Client: How does a nanobody grip a site where greasy side chains lie among charged ones and exposed backbone? It has to cover the first without stranding polar groups away from water. The target is a HicB-like antitoxin domain protein from Pseudoramibacter alactolyticus.

Target sequence: MSRQYSYPAVFDIHPTFFTITFPDLPIEPIRFAAEEIAESFDHAATVLGNYISESLIFGTPLPEPTPLTDLPLTSAQKGVMITISEVL

Starting nanobody: QVQLQESGGGLVQAGGSLRLSCAVSGSLFVITRADWYRQAPGKQRELVASLSILGRANYADSVKGRFTITRDNAKNTVYLQMNSLKPEDTAVYYCHADIFSLDGENGVEDYWGQGTQVTVSS

Co-folded model of the target and the binder:
């Protein structure tokens, strides 16, 4: 049986590039060119999945995800939930 | 600006098949969820199929086993394969998608196509 995990990601948008951060998790910021938005979603899902998989393996507690409506976003930032499925 | 355009509708005899396409155009976007709805004359619009970003599909009971929703990320196109069509499948079919774009006002916004007619004759 697989379980879904969803965490907010913040896209910090600049004219030719953007960065992705996960406010709830200690994941390093990731930079992409603006044209790479589809690749960025795949990469963010992979990074999130790897973090969650390692946390489950080592018993590290996972924090509750912050709702998108609670994020203090600037006008240059957009939030989106990144969802992955992991086998427990 | 993101736009959705359906194609592939038409007239088909009962027992036949059709494949609907929903082409998503625009710049710097990701489809986070895709749906097909339909509306028969005099009836409310109903959800037919949905496809999550994880690739998980859900179907209305009336179409399970006959319809399949898929997507081709390279073409930014969502499909509805409709097999074993029945006269009660006659409706206008609408594409609907939740889309994240870098130049949108909000994070994820939803979009609708204009619809494509499917008519199944007995």
């Amino acid at each position: 049986m697989s379980r879904q995990y969803s965490y907010p990601a913040v896209f910090d948008i600049h004219p030719t590039f953007f960065t992705i951060t996960f406010p709830d998790l200690p994941i390093e910021p990731i930079r992409f060119a603006a044209e790479e938005i589809a690749e960025s979603f795949d990469h963010a899902a992979t990074v999130l999945g790897n973090y969650i998989s390692e946390s489950l393996i080592f018993g590290t507690p996972l924090p509750e995800p912050t709702p998108l409506t609670d994020l203090p976003l600037t006008s240059a930032q957009k939030g989106v939930m990144i969802t992955i499925s992991e086998v427990l | 600006q993101v736009q959705l355009q359906e194609s592939g509708g038409g007239l088909v005899q009962a027992g036949g098949s059709l494949r609907l396409s929903c082409a998503v155009s625009g710049s710097l976007f990701v489809i986070t969820r895709a749906d097909w709805y339909r509306q028969a004359p005099g009836k409310q619009r109903e959800l037919v199929a949905s496809l999550s970003i994880l690739g998980r599909a859900n179907y209305a009971d009336s179409v399970k086993g006959r319809f399949t929703i898929t997507r081709d990320n390279a073409k930014n196109t969502v499909y509805l394969q409709m097999n074993s069509l029945k006269p009660e499948d006659t409706a206008v079919y609408y594409c609907h998608a939740d889309i994240f774009s870098l130049d949108g006002e909000n994070g994820v916004e939803d979009y609708w196509g204009q619809g494509t007619q499917v008519t199944v004759s007995s």

Consultant: Every structure and binding effect here is computed, not measured. Numbering runs sequentially along each chain, without an antibody scheme. Each step edits the working design, meaning the best binder so far, and is judged against it.

Client: In the binder's CDR2 loop, I53 rests on target F41. What consequence does I53→L have for binding?

Consultant: Essentially none is predicted, so isoleucine stays. Leucine, similar in size and greasiness, still meets target F41, though binder L54 loses target T83.

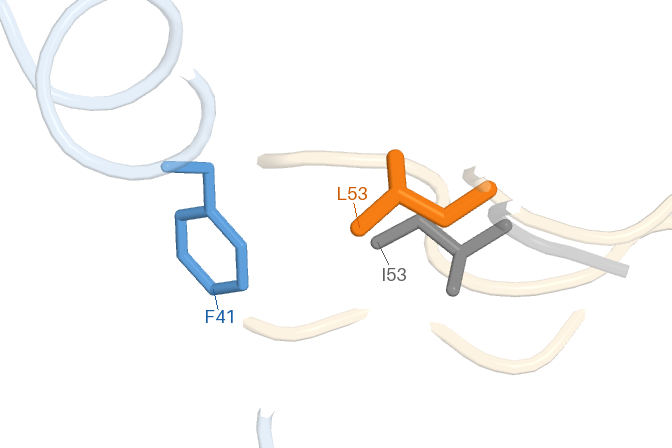
I53→L beside target F41, with the old side chain gray, the new one orange and target residues blue. Dashes in these pictures mark polar contacts in a single prediction; only those that persist from model to model count as bonds in the text.

Client: L102 in CDR3 sits against target I13, F18, A34 and I37. How does L102→M change binding?

Consultant: It erodes predicted binding and is dropped. No reliable bound arrangement emerges. Flexible methionine may fill this hydrophobic patch less firmly.

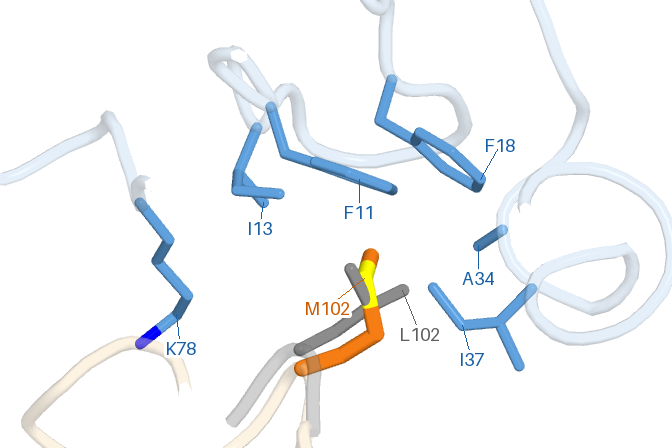
L102→M near target I13, F18, A34 and I37.

Client: F100 in CDR3 nestles among target F11, I37, F41, K78 and V80. Does F100→W make the binder stick better?

Consultant: No, it makes predicted binding far worse, and the binder's placement becomes uncertain. The double ring is probably too bulky for this pocket, and phenylalanine stays.

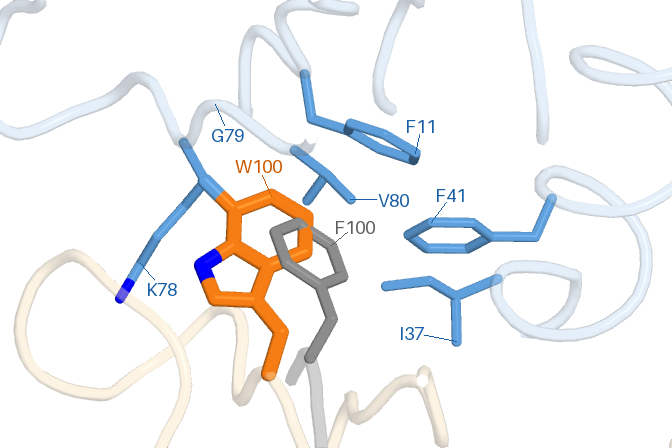
F100→W among target F11, I37, F41, K78 and V80.

Client: L28 in CDR1 leans on target A34. Has binding improved in the L28→R version?

Consultant: No, modelled binding is on a par, so we keep leucine. Arginine only grazes target P15, A34 and I37, apparently finding no partner for its charge, while binder L102 loses target A34.

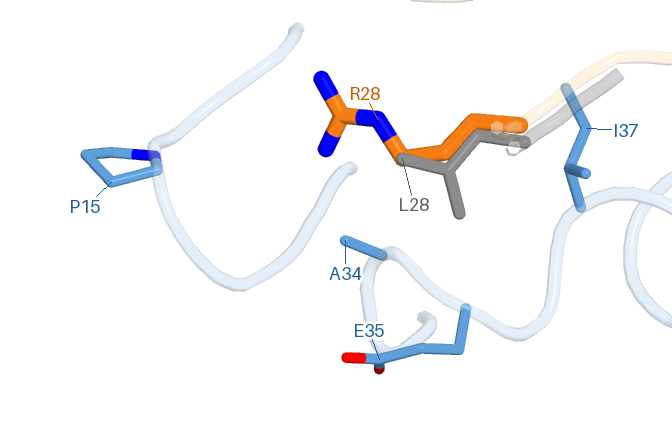
L28→R near target P15, A34, E35 and I37.

Client: L54 in CDR2 lies against the target's strand residues T83 and I84. What follows from L54→H?

Consultant: Predicted binding is about unchanged, and the edit is left out. The more polar histidine merely brushes target T83, suggesting that leucine's packing here contributes little.

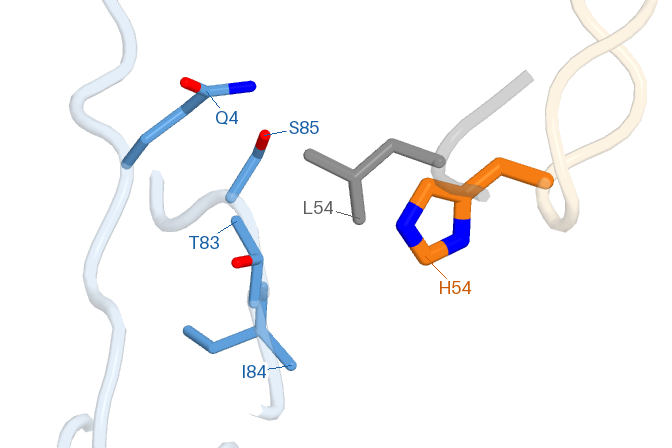
L54→H beside target Q4, T83, I84 and S85.

Client: R56 in CDR2 presses on target Q4. Briefly, what does R56→I do?

Consultant: It leaves computed binding much as it is, so arginine remains. Isoleucine hardly reaches target Q4, so neither the length nor the charge seems essential.

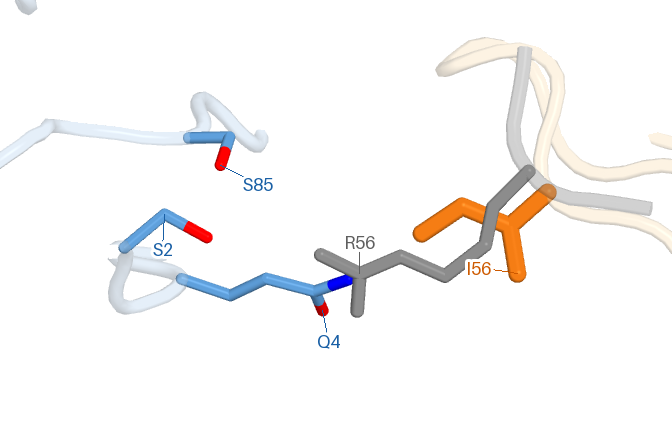
R56→I near target S2, Q4 and S85.

Client: T32 in CDR1 just brushes the target's helix residue F41. Does T32→M give a better hold?

Consultant: Yes, it improves predicted binding and joins the working design. Methionine settles against target F41 and V80, although binder I53 loses its packing on that phenylalanine. The longer, nonpolar chain probably bridges helix and strand where threonine falls short.

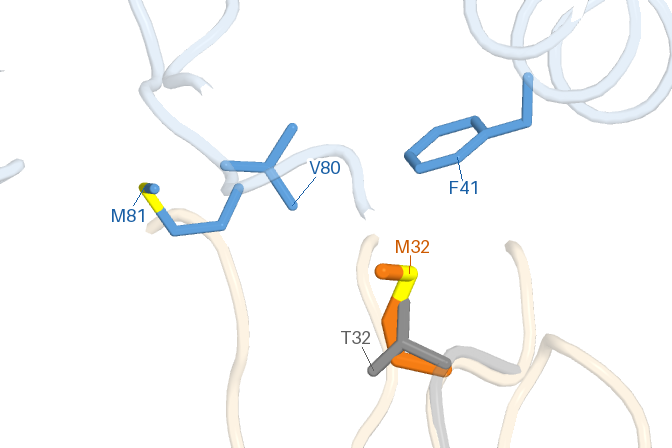
T32→M beside target F41, V80 and M81.

Client: G107 in CDR3 skims target K78 and G79. Is the G107→T version an improvement on the working design?

Consultant: No, predicted binding declines, so glycine stays. Threonine packs against target K78 and binder V30 gains target A38, but binder M32 loses target V80. A branched residue may bend the loop and shift the fit.

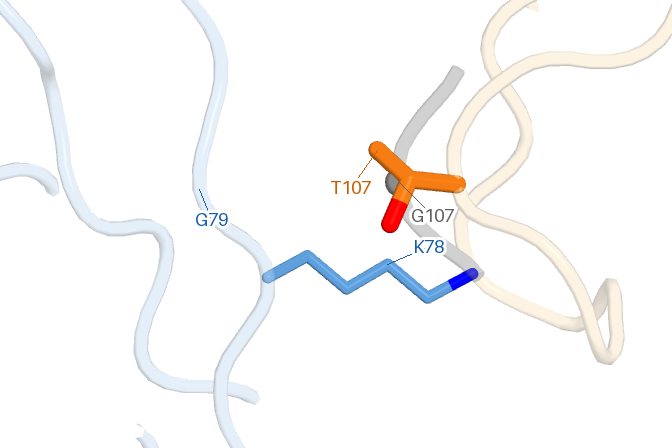
G107→T beside target K78 and G79.

Client: Binder F100 still occupies the pocket of target F11, I37, F41, K78 and V80. What is the consequence of F100→T?

Consultant: Predicted binding becomes far weaker, with no dependable placement, and the edit is discarded. Small, polar threonine presumably leaves much of the pocket empty.

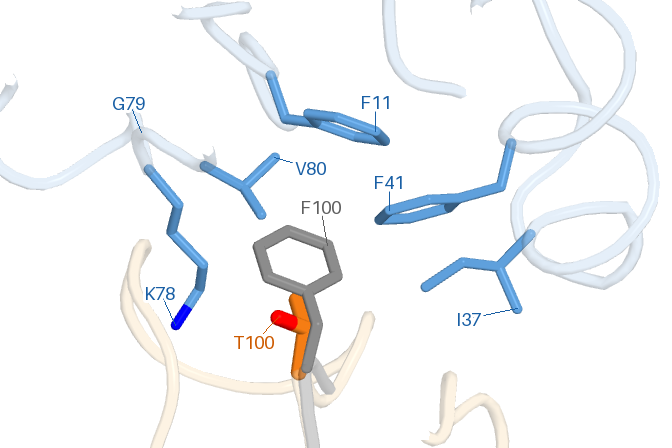
F100→T laid onto the earlier design's pose, among target F11, I37, F41, K78 and V80.

Client: And how does F100→Y, starting from those same contacts, change binding?

Consultant: It sharply erodes predicted binding, again leaving the complex uncertain. Tyrosine adds only a hydroxyl, which may crowd the pocket or be buried without a partner. Phenylalanine stays, apparently matching in both size and polarity.

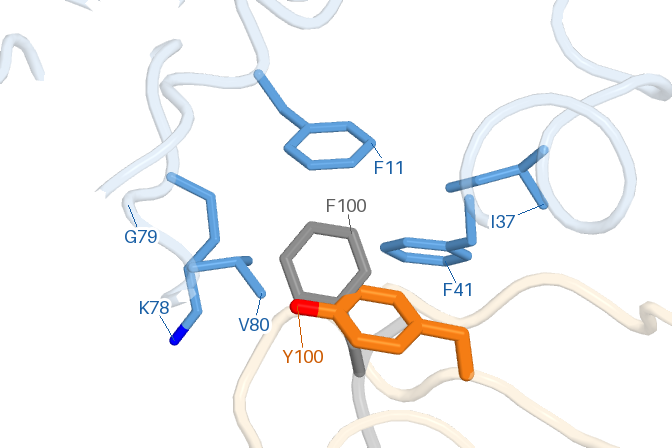
F100→Y among target F11, I37, F41, K78 and V80.

Client: N106 in CDR3 has only glancing contact with target K78. Does N106→S make the binder stick better?

Consultant: No, expected binding stays roughly where it is, and asparagine remains. Serine makes the same faint contact, so the amide seems dispensable.

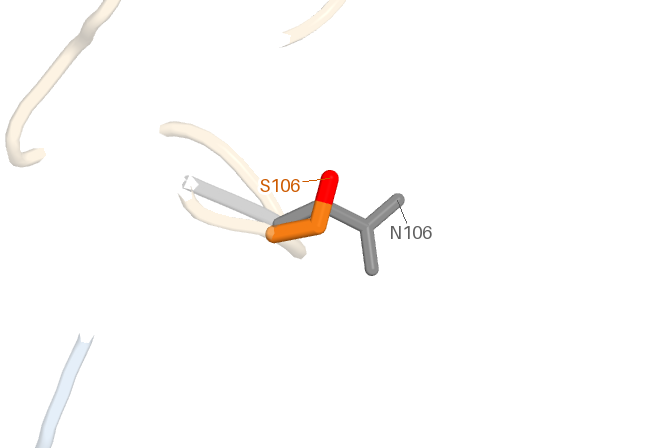
N106→S, with no target residue close enough to draw.

Client: From that same light touch on target K78, does the N106→W version improve binding?

Consultant: No, modelled binding declines steeply, and the edit is rejected. There is no trustworthy arrangement to inspect, but so large a ring might clash or distort CDR3.

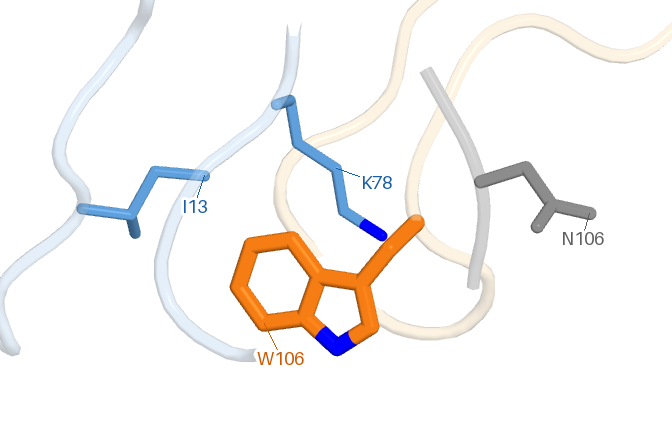
N106→W near target I13 and K78.

Client: What effect does N106→D have, turning the amide that skirts target K78 into an acid?

Consultant: Practically none on predicted binding, so the working design stands. Aspartate still only grazes the lysine. Opposite charges probably gain little when they remain surrounded by water.

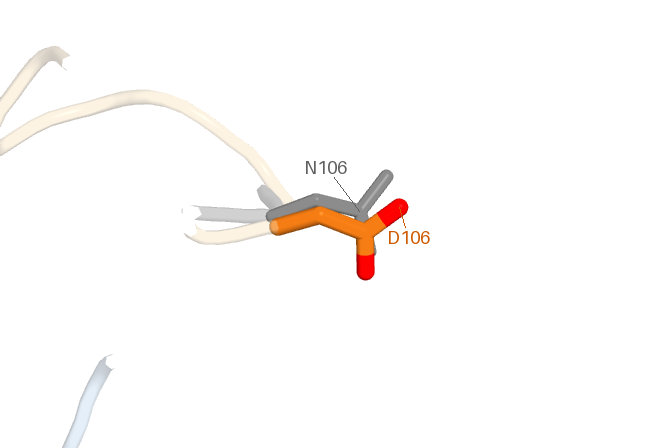
N106→D, with no target residue near enough to be shown.

Client: V108 in CDR3 rests on target V80. How does V108→L alter binding?

Consultant: It weakens predicted binding, so valine stays. Leucine keeps no steady target contact, though binder V30 gains target A38. Valine's compact shape seems to suit this strand better than a longer chain does.

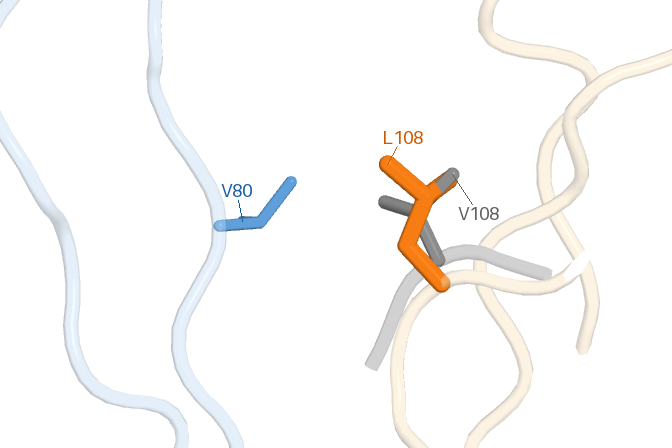
V108→L beside target V80.

Client: G104 in CDR3 makes a backbone hydrogen bond to target K78. Does G104→D tighten the grip?

Consultant: No, it makes computed binding worse and is dropped. The hydrogen bond survives and binder V30 gains target A38, but binder L102 loses target I13. The acid may unsettle the neighbouring hydrophobic packing.

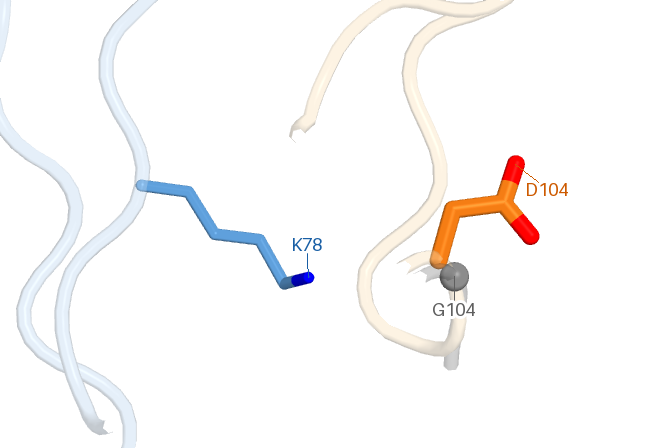
G104→D beside target K78.

Client: Take that same glycine, bonded to target K78. Does the G104→H version bind better than the working design?

Consultant: No, it is predicted to be on a par, and is not adopted. The bond persists, and binder E105 adds a backbone bond to the same lysine. Binder L28 gains target I37, while binder L102 trades target A34 for F11. These contacts don't explain the tie, but glycine seems not to be obligatory.

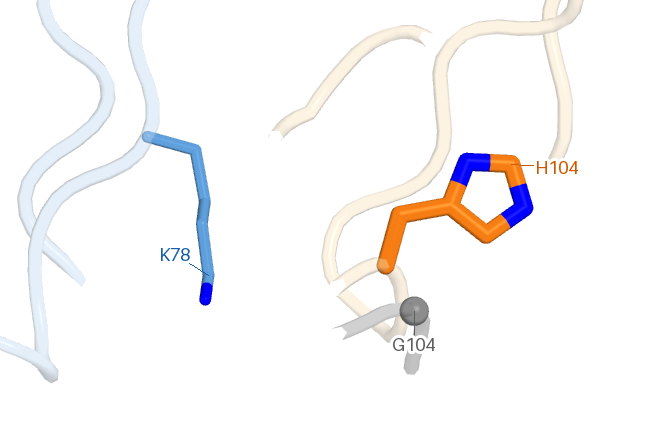
G104→H beside target K78.

Client: Binder L28 now only skims target A34, E35 and I37. What consequence does L28→N have?

Consultant: Predicted binding becomes stronger, and the edit is carried forward. Asparagine hydrogen-bonds to the backbone of target A34 and I37 and packs against E35 and I37. Binder I53 regains target F41, and binder L102 gains target F11 and K78 while losing A34. A short amide probably satisfies backbone groups where the target's loop enters a helix, which leucine cannot do and arginine may be too long for.

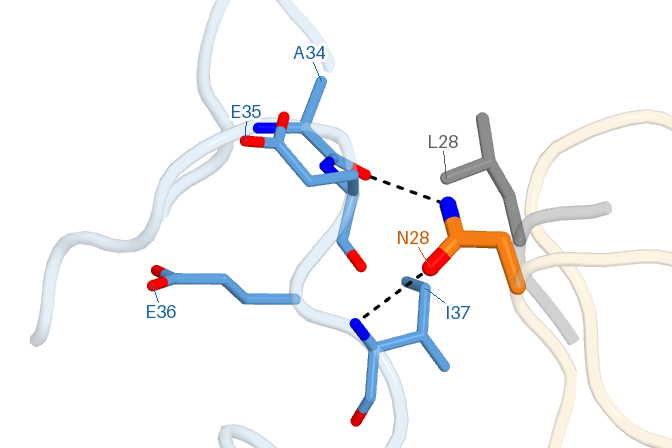
L28→N near target A34, E35, E36 and I37.

Client: Binder L102 now lies against target F11, I13, F18, I37 and K78. How does L102→F change binding?

Consultant: It boosts predicted binding and enters the working design. The ring covers target F11, I13, F18 and I37, giving up K78, and binder I53 loses target F41. A broad, rigid ring likely fits this partly aromatic patch better than leucine or methionine.

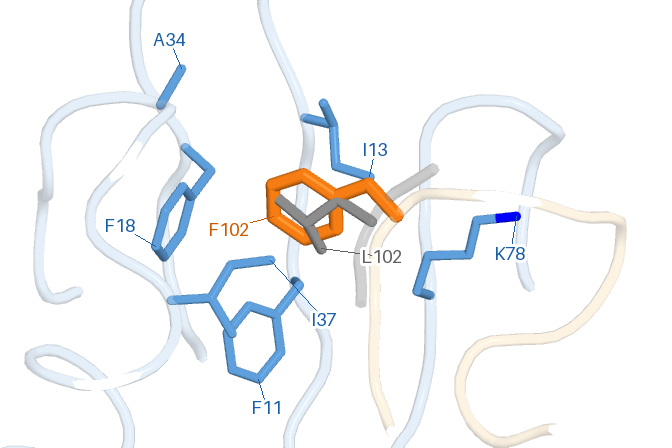
L102→F among target F11, I13, F18 and I37.

Client: Which design comes out best overall?

Consultant: The one carrying T32→M, L28→N and L102→F. It is predicted to bind far better than the start, with a confidently modelled interface.

Its sequence: QVQLQESGGGLVQAGGSLRLSCAVSGSNFVIMRADWYRQAPGKQRELVASLSILGRANYADSVKGRFTITRDNAKNTVYLQMNSLKPEDTAVYYCHADIFSFDGENGVEDYWGQGTQVTVSS

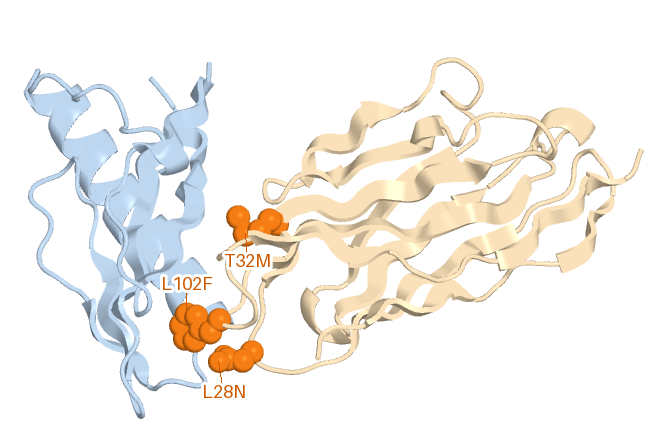
The whole final complex, with the target pale blue, the binder pale orange and the side chains changed from the start as orange spheres.

Client: So what does this target want from a binder?

Consultant: The predictions favor a closely fitted hydrophobic core. Binder F100 fills the pocket around target F11, I37, F41 and V80, and binder F102 extends the cover to target I13 and F18. Binder M32 spans target F41 and V80, supported by the binder's compact V30 and V108.

At the rim, they favor hydrogen bonds involving backbone: binder N28 to target A34 and I37, and binder G104 and E105 to target K78. Binder positions 53, 54 and 56 each tolerate the one replacement tried, and 106 accepts small polar residues.

On the binder, they argue against tryptophan, tyrosine or threonine at 100, methionine at 102, aspartate at 104, tryptophan at 106, threonine at 107 and leucine at 108. Extra bulk appears to help only where a matching nonpolar surface has room for it.